The target was a protein annotated as a cysteine desulfurase from an unclassified Lactobacillus, possibly a single domain of it. The site spanned several strands, the helices beside them and a loop bearing methionine, proline and tyrosine. The binder was an antibody Fv.

Target sequence: MLKEVNTIKGDDKSYRVNKNIKRYSLTDVGFAKTKRGNFVMQRSLDPMDPYTAKKKLKIAIDGDLKLLDMSTTDASGLRAIDIFKNTGDKEAIEQYHFLINNLLDREILEIDE

Starting design: VH: QVQLVQSGAEVKKPGESVKVSCKASGYTLTNYYMHWVRQAPGQGLEWMGWISMNTGRTQYNEKFKGRVTITADKSTSTAYMELSSLRSEDTAVYYCARGLSFMLYWGQGTTVTVSS VL: DIQMTQSPSSLSASVGDRVTITCKASQNIYNNLAWYQQKPGKAPKLLISSATLWHSGVPSRFSGSGSGTDFTLTISSLQPEDFATYFCQQQLKSPLTFGQGTKVEIK

Predicted structure:
């Protein structure tokens, strides 16, 4: 669900849309538009296979660049999964953090503290 | 805006190698992949492989049986594709394409002609 | 390898027509499909990603639909600038593979 602040299941950090966000930055990092005008990006959580992945990070930002939705999913992009469950999938967690750090550096997201 | 500029056309003989360059300019992403895709005359598109511009890691289409080598020079934002042991069926336009999930930005293409 | 089969291979249509192009995958690819437009002598241009999502600057007359093995690109009202060849591409499994293309000609 699109909300001002969002957290991936099992993560201890929350995020929001960066106040300095630019629309062209969304295009450059791989966001595309829905019929309703929202922006969605899907990225592999497999560092060895960035295009053919069993697990994905899905990020949505609303058309007004205010609200955020975040989830980790299976290959379909539709079924939510918990990458932190039990001792967790360490490679997927590392890739998740790497992707999030790129979005922070590009001023698309910021940490909500 | 991101632009990909490729090296010029090449004419080669069977058995030779070709090395095509692709230089990215404009805004720089911190993590992206460069793909190589070719198109024979009158034919469709064929994916050759990609390189991570951040790590240098590659994945190749095994159809080329180790004949393709993709490299990158991170300092110049340039990727290279070398195809060895050329055959006449390697005659094609070779494209570089940049993206994180899908091939978003494409180079202008480099025509490679292989003839005896 | 996952084969992508497009139909028709070519079509002729008038400005204003609704054009439908289909793409069939040899196995379930969920929504991992892109559509590209290629004009003569030019590189492909991304139109649709993840089966249904618009890339920036793509006119709303283009729409993608489908999931699993059957996908459709629709042009709701064909314009003169839409004369091109269209390719689908799967991104579920290496090697990444493209459909053979559909050439759209304007009468």
């Amino acid at each position: 669900m699109l909300k001002e602040v969002n957290t991936i299941k099992g993560d201890d950090k929350s995020y929001r849309v960066n106040k300095n966000i630019k629309r062209y930055s969304l295009t450059d990092v791989g966001f595309a538009k829905t019929k309703r005008g929202n922006f969605v990006m899907q990225r592999s959580l497999d560092p060895m296979d960035p295009y053919t992945a069993k697990k994905k990070l899905k990020i949505a930002i609303d058309g007004d660049l205010k609200l955020l939705d975040m989830s980790t999913t299976d290959a379909s992009g539709l079924r939510a999964i918990d990458i932190f469950k039990n001792t967790g999938d360490k490679e997927a967690i590392e890739q998740y953090h790497f992707l999030i750090n790129n979005l922070l550096d590009r001023e698309i997201l910021e940490i909500d503290e | 805006q991101v632009q990909l500029v490729q090296s010029g056309a090449e004419v080669k003989k069977p058995g030779e190698s070709v090395k095509v360059s692709c230089k990215a300019s404009g805004y720089t992403l911190t993590n992206y992949y460069m793909h190589w895709v070719r198109q024979a005359p009158g034919q469709g598109l064929e994916w050759m492989g990609w390189i991570s511009m951040n790590t240098g890691r590659t994945q190749y289409n095994e159809k080329f049986k180790g004949r393709v080598t993709i490299t990158a020079d991170k300092s110049t934002s340039t990727a290279y594709m070398e195809l060895s042991s050329l055959r006449s069926e390697d005659t094609a336009v070779y494209y570089c394409a940049r993206g994180l999930s899908f091939m978003l930005y494409w180079g202008q293409g480099t025509t490679v002609t292989v003839s005896s | 390898d996952i084969q992508m089969t497009q139909s028709p291979s070519s079509l002729s249509a008038s400005v204003g027509d609704r054009v439908t192009i289909t793409c069939k995958a040899s196995q379930n690819i969920y929504n991992n499909l892109a559509w590209y437009q290629q004009k003569p002598g030019k590189a492909p241009k991304l139109l649709i990603s993840s089966a249904t999502l618009w890339h920036s600057g793509v006119p709303s007359r283009f729409s993608g639909s489908g999931s699993g093995t059957d996908f459709t690109l629709t042009i709701s009202s064909l314009q003169p600038e839409d004369f091109a060849t269209y390719f689908c591409q799967q991104q579920l499994k290496s090697p990444l593979t493209f459909g053979q293309g559909t050439k759209v000609e304007i009468k």

All structures and binding outcomes described here were computed, and none came from an assay. Numbering is sequential along each chain. Binder residues are marked VH or VL, and unmarked residues belong to the target. Each mutant was made from, and compared with, the best design so far, called the baseline.

## Mutant 1: VL W54Q

VL Trp54, in CDR-L2, lay against Lys33, Thr34 and Lys35 and shared a main-chain hydrogen bond with Lys33. The predicted binding outlook for VL W54Q was strongly negative. The mutant could not be placed reliably on the target and was dropped. Glutamine has the same backbone groups, so the loss of the broad indole surface was the likely cause.

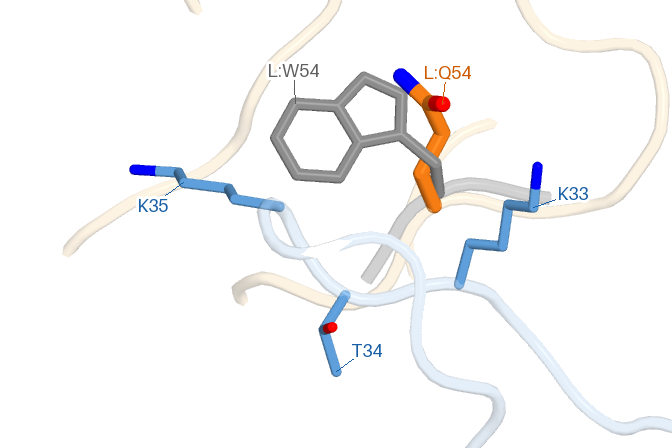
VL W54Q, with the old side chain in gray, the new one in orange and target Lys33, Thr34 and Lys35 in blue. In every panel, a dashed line is a polar contact in that particular model; some don't hold up in repeat predictions, and the text doesn't count them.

## Mutant 2: VH L100N

VH Leu100, in CDR-H3, rested on Val29 and Arg43. Predicted binding after VH L100N was about the same, and the baseline stood. Asparagine kept only the Arg43 contact, and VL Leu53 lost touch with Lys33, suggesting that neither missing contact contributed much.

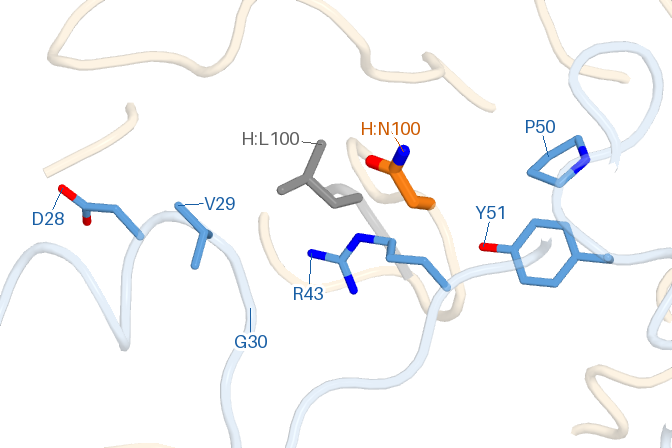
VH L100N among target Val29, Arg43 and their neighbours.

## Mutant 3: VL S50H + L53F

In CDR-L2, VL Ser50 hydrogen-bonded to Gln42, while VL Leu53 nestled against the strand residues Ala32, Lys33, Thr34 and Val40. All told, the VL S50H + L53F mutant was predicted to bind more weakly and was set aside. Histidine touched Gln42 without the hydrogen bond, and phenylalanine missed Lys33. Either ring may have fitted the strands poorly.

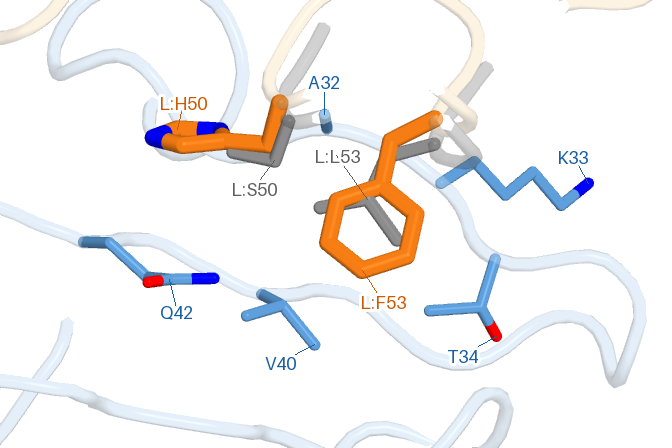
VL S50H + L53F against target Ala32, Lys33, Thr34, Val40 and Gln42.

## Mutant 4: VH H35Y + L104T

VH His35, in CDR-H1, leaned on Tyr51 and hydrogen-bonded to it, and VH Leu104, in CDR-H3, touched Thr27. With VH H35Y + L104T, binding was expected to be compromised, so neither edit was kept. The new tyrosine preserved both interactions, and VH Ser101 gained a backbone hydrogen bond to Tyr51, but threonine made no lasting contact. Lost packing on Thr27 or crowding by the larger ring could have been responsible.

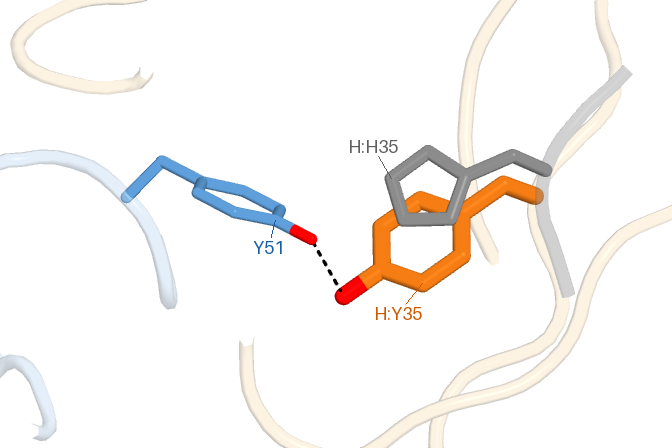
VH H35Y beside target Tyr51.

## Mutant 5: VH G99A

VH Gly99, in CDR-H3, only grazed Tyr51. Computed affinity following VH G99A turned out higher, and this mutant became the baseline. Alanine also only grazed Tyr51, but VH Ser101 gained a backbone hydrogen bond to that residue. Because alanine allows fewer backbone conformations than glycine, it may have helped by steadying the loop.

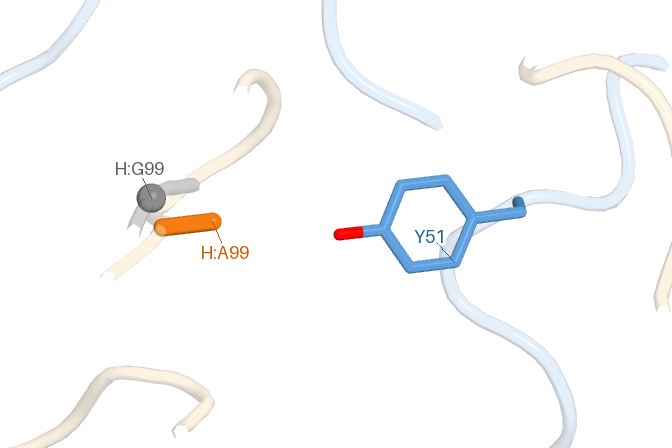
VH G99A beside target Tyr51.

## Mutant 6: VH L29V + VL W54Q

VH Leu29, in CDR-H1, touched Arg106, and VL Trp54 still covered Lys33 through Lys35. Against the target, VH L29V + VL W54Q made for a far worse predicted binder, which was discarded. No dependable bound structure emerged. The tryptophan edit had already done this alone, so little could be learned about the valine.

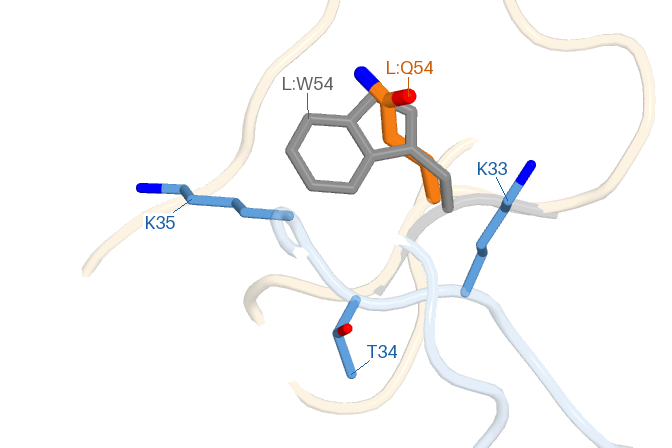
VL W54Q, laid onto the earlier design's pose, with target Lys33, Thr34 and Lys35.

## Mutant 7: VH L29F + VL L53I + VL K93N

These edits replaced VH Leu29 on Arg106, VL Leu53 on the strands, and VL Lys93, a CDR-L3 residue that brushed Tyr51. The computed binding outlook was strongly negative, and the baseline was retained. With no trustworthy model of the complex, contacts could not explain the loss. Both mutants that altered VL Leu53 had fared poorly, hinting that its shape mattered, although neither changed it alone.

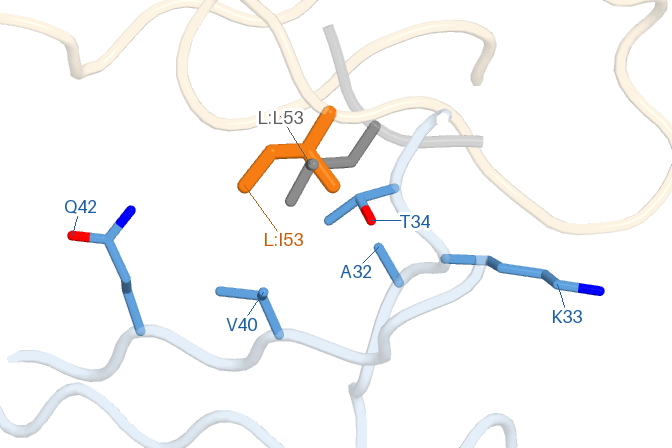
VL L53I with target Ala32, Lys33, Thr34, Val40 and Gln42.

## Mutant 8: VH R98E + VH L100W + VL N32A

In CDR-H3, VH Arg98 skimmed Asp28 and VH Leu100 lay on Val29 and Arg43. In CDR-L1, VL Asn32 just reached Lys56. Modelled binding after the three edits was weaker, and none was carried forward.

Tryptophan added contact with Leu99 and a backbone hydrogen bond to Arg43, and VL Leu92 gained a main-chain bond with Thr52. Glutamate and alanine, however, made no steady contact. An acid near Asp28, or the missing polar partner for Lys56, may have outweighed the gains.

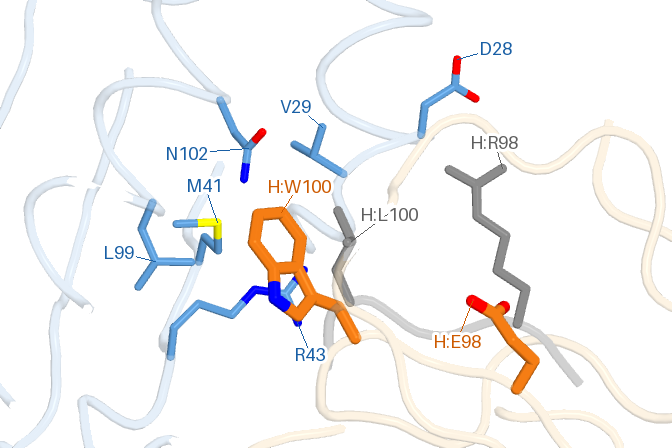
VH R98E + L100W with target Asp28, Val29, Arg43 and Leu99.

## Mutant 9: VH L100Q + VL W54E

This pair replaced VH Leu100, on Val29 and Arg43, and VL Trp54, on Lys33 through Lys35. All told, the mutant was modelled as binding more weakly and was not kept. Glutamine held both of leucine's contacts, whereas glutamate retained only the main-chain bond to Lys33. Lost indole packing was again the likely cost. The nearby lysines may explain why an acid did less harm at VL position 54 than glutamine had.

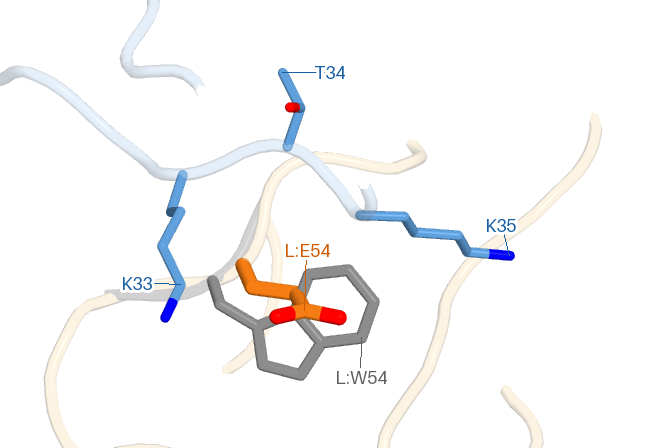
VL W54E beside target Lys33, Thr34 and Lys35.

## Mutant 10: VH R57Y

VH Arg57, in CDR-H2, lay along Met48. With VH R57Y, binding was expected to be essentially untouched, and the baseline remained. Tyrosine also rested on Met48, which suggested that the contact depended on nonpolar surface more than on charge.

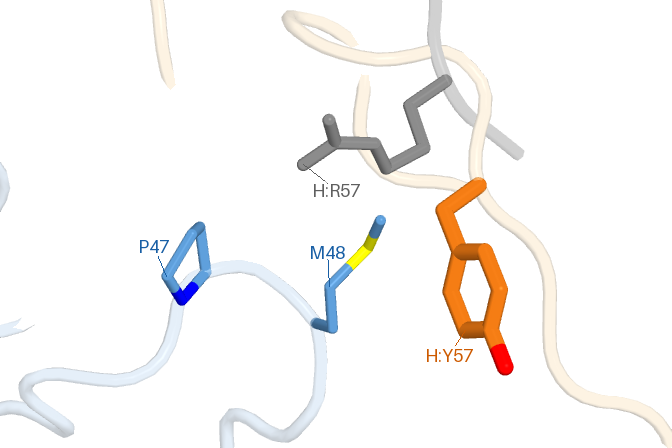
VH R57Y beside target Pro47 and Met48.

## Mutant 11: VL Q91I + L92F

In CDR-L3, VL Gln91 pressed against Tyr51, and VL Leu92 lightly touched Tyr51 and Thr52. Predicted affinity following VL Q91I + L92F turned out higher, and both edits entered the baseline. Isoleucine kept the Tyr51 contact and phenylalanine reached Ala53, although VL His55 lost contact with Ala32. A more hydrophobic surround plausibly suited the tyrosine's loop, but the two contributions could not be separated.

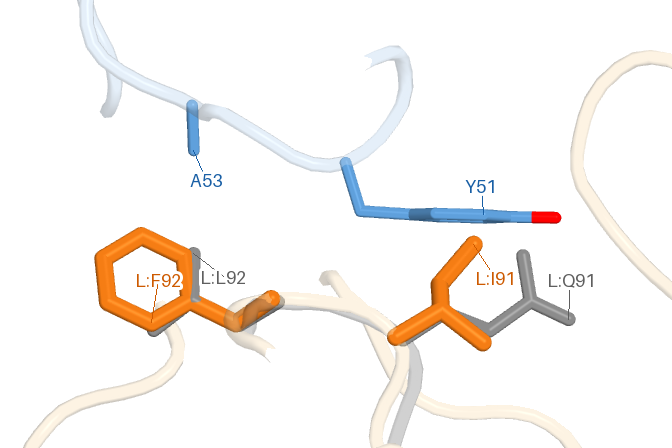
VL Q91I + L92F with target Tyr51 and Ala53.

## Mutant 12: VH N31D + VH S101F + VL N32D

VH Asn31, in CDR-H1, touched Phe98, VH Ser101 made its backbone hydrogen bond to Tyr51, and VL Asn32 hydrogen-bonded to Lys56. Together, the three edits made for a better predicted binder, which became the baseline.

VH Asp31 added a hydrogen bond to Asn102, and VH Phe101 added packing against Tyr51. VL Asp32 formed a salt bridge with Lys56 and a hydrogen bond to Gln42. Elsewhere, new hydrogen bonds joined VH Tyr27 to Arg106, VH Gln59 to Asp49 and the VH Leu100 backbone to Arg43, while VH Leu104 left Thr27. Charge pairing and aromatic packing may both have contributed.

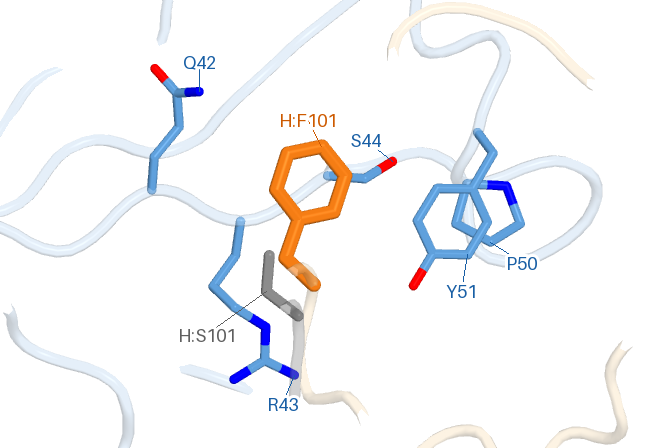
VH S101F among target Gln42, Arg43, Ser44, Pro50 and Tyr51.

## Mutant 13: VH R57K + VL D32N

VH Arg57 lay on Met48, and VL Asp32 engaged Gln42 and Lys56. The modelled binding outlook for VH R57K + VL D32N was negative, and the pair was dropped. Lysine still touched Met48, but asparagine kept only a hydrogen bond to Lys56. The bonds from VH Tyr27 to Arg106, VH Gln59 to Asp49 and VL Ser94 to Tyr51 also disappeared. Since VH position 57 had tolerated tyrosine, losing the carboxylate was the likelier cause.

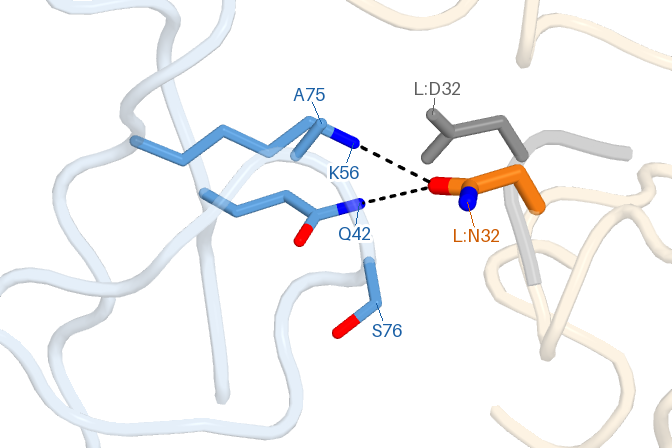
VL D32N with target Gln42, Lys56, Ala75 and Ser76.

## Mutant 14: VH F101G + VL Y30T

VH Phe101 sat against Tyr51, and VL Tyr30, in CDR-L1, against Ser76. Computed binding after VH F101G + VL Y30T was weaker, so both rings stayed. Glycine kept the backbone bond to Tyr51 without the packing, and threonine scarcely reached Ser76. VL Ser94 lost its main-chain bond with Tyr51, and VH Arg98 came close to the like-charged Arg106, although VH Asn54 gained contact with Phe98. Removing either ring could have loosened the fit.

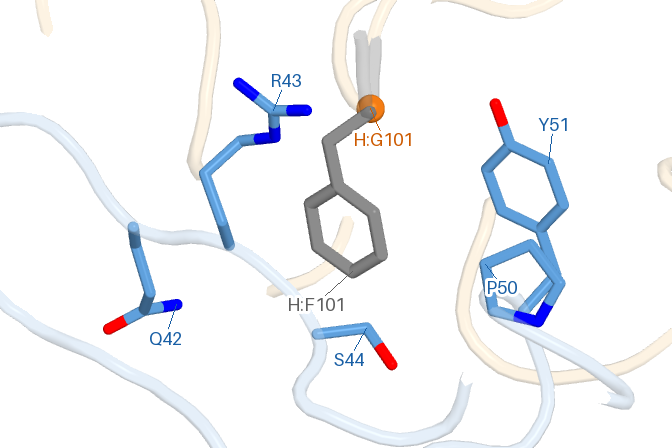
VH F101G among target Gln42, Arg43, Ser44, Pro50 and Tyr51.

## Mutant 15: VH D31L + L100Q

VH Asp31 touched Phe98 and hydrogen-bonded to Asn102, while VH Leu100 contacted Val29 and Arg43. All told, the VH D31L + L100Q mutant was predicted to bind about as well, and the baseline stood. Leucine kept only the Phe98 contact. Glutamine still touched Arg43 but lost the backbone bond to it and the contact with Val29. Both positions appeared tolerant, although opposing effects could have cancelled.

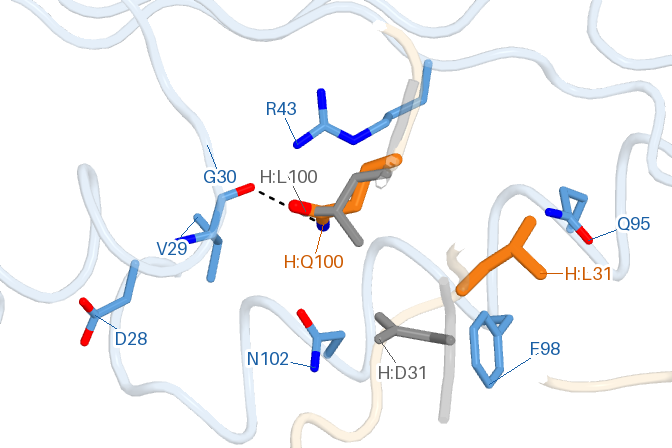
VH D31L + L100Q with target Val29, Arg43, Phe98 and Asn102.

## Mutant 16: VH Y32G + R57I

VH Tyr32, in CDR-H1, had no lasting contact with the target, and VH Arg57 lay on Met48. With VH Y32G + R57I, binding was expected to improve, and the pair joined the baseline. Isoleucine rested on Met48, and glycine made no steady contact. New hydrogen bonds linked the VH Asp31 backbone to Arg43 and VL Ser56 to Thr27. Glycine may have let CDR-H1 settle closer, or isoleucine may have better suited the nonpolar methionine.

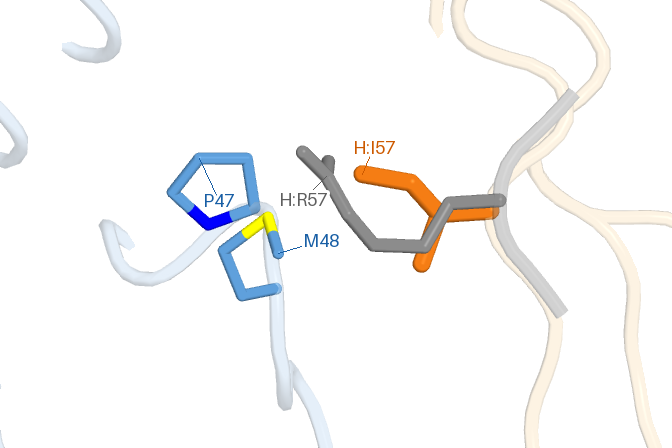
VH R57I beside target Pro47 and Met48.

## Mutant 17: VH A99Y

VH Ala99 made only glancing contact with Tyr51. Predicted affinity following VH A99Y turned out far lower, and alanine was retained. No reliable binding geometry was found. Given that alanine had improved on glycine, the position probably had room for a methyl group but not for a ring.

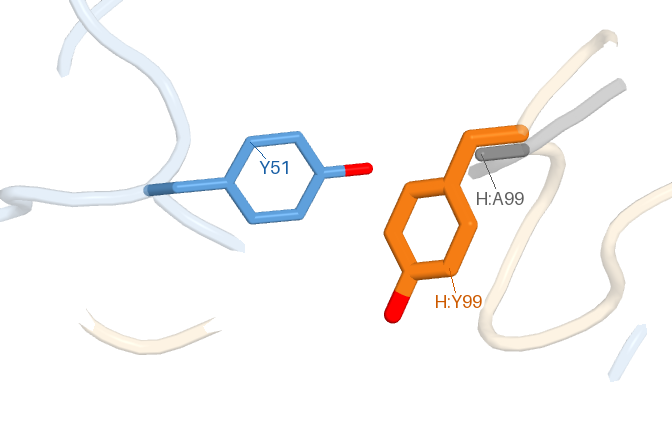
VH A99Y with target Tyr51.

## Mutant 18: VL K93F

VL Lys93 shared a main-chain hydrogen bond with Tyr51. Against the target, VL K93F made for an essentially unchanged predicted binder and was not adopted. Phenylalanine kept the bond and touched Thr52, and VH Phe101 gained contact with Ser44. The position seemed to act mainly through its backbone.

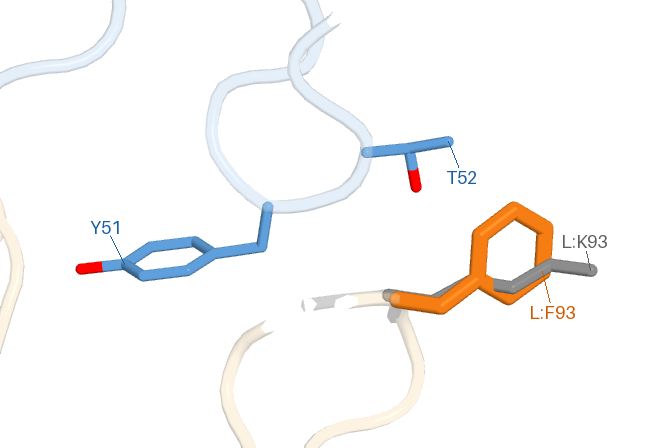
VL K93F beside target Tyr51 and Thr52.

## The resulting design

Mutant 16 was the best design overall and was predicted to bind far better than the start. It carried VH N31D + Y32G + R57I + G99A + S101F and VL N32D + Q91I + L92F.

Final design: VH: QVQLVQSGAEVKKPGESVKVSCKASGYTLTDGYMHWVRQAPGQGLEWMGWISMNTGITQYNEKFKGRVTITADKSTSTAYMELSSLRSEDTAVYYCARALFFMLYWGQGTTVTVSS VL: DIQMTQSPSSLSASVGDRVTITCKASQNIYNDLAWYQQKPGKAPKLLISSATLWHSGVPSRFSGSGSGTDFTLTISSLQPEDFATYFCQQIFKSPLTFGQGTKVEIK

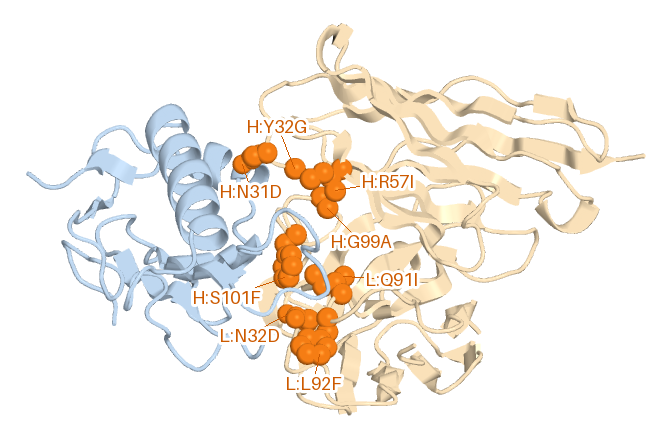
The whole final complex, with the target in pale blue, the binder in pale orange and the side chains that differ from the start as orange spheres.

## What the predictions favored

The predictions favored a largely aromatic and hydrophobic enclosure for Pro50 and Tyr51. In the confidently modelled final complex, it comprised VH Tyr33, VH His35, VH Trp50, VH Phe101, VL Ile91 and VL Leu96, with alanine preferred nearby at VH position 99. A second patch placed VL Leu53 and VL Trp54 over Ala32 through Lys35. Acids complemented the target's basic residues, VL Asp32 pairing with Lys56 and the apparently more replaceable VH Asp31 with Arg43.

VH position 57 accepted different side chains offering nonpolar surface to Met48, and isoleucine there was favored together with VH Gly32. VH position 100 and VL position 93 also tolerated change. The clearest things to avoid were replacing VL Trp54 with a polar residue and putting a bulky ring at VH position 99. Combined edits argued, less directly, against disturbing VL Leu53, neutralizing VL Asp32 or stripping the rings from VH Phe101 and VL Tyr30.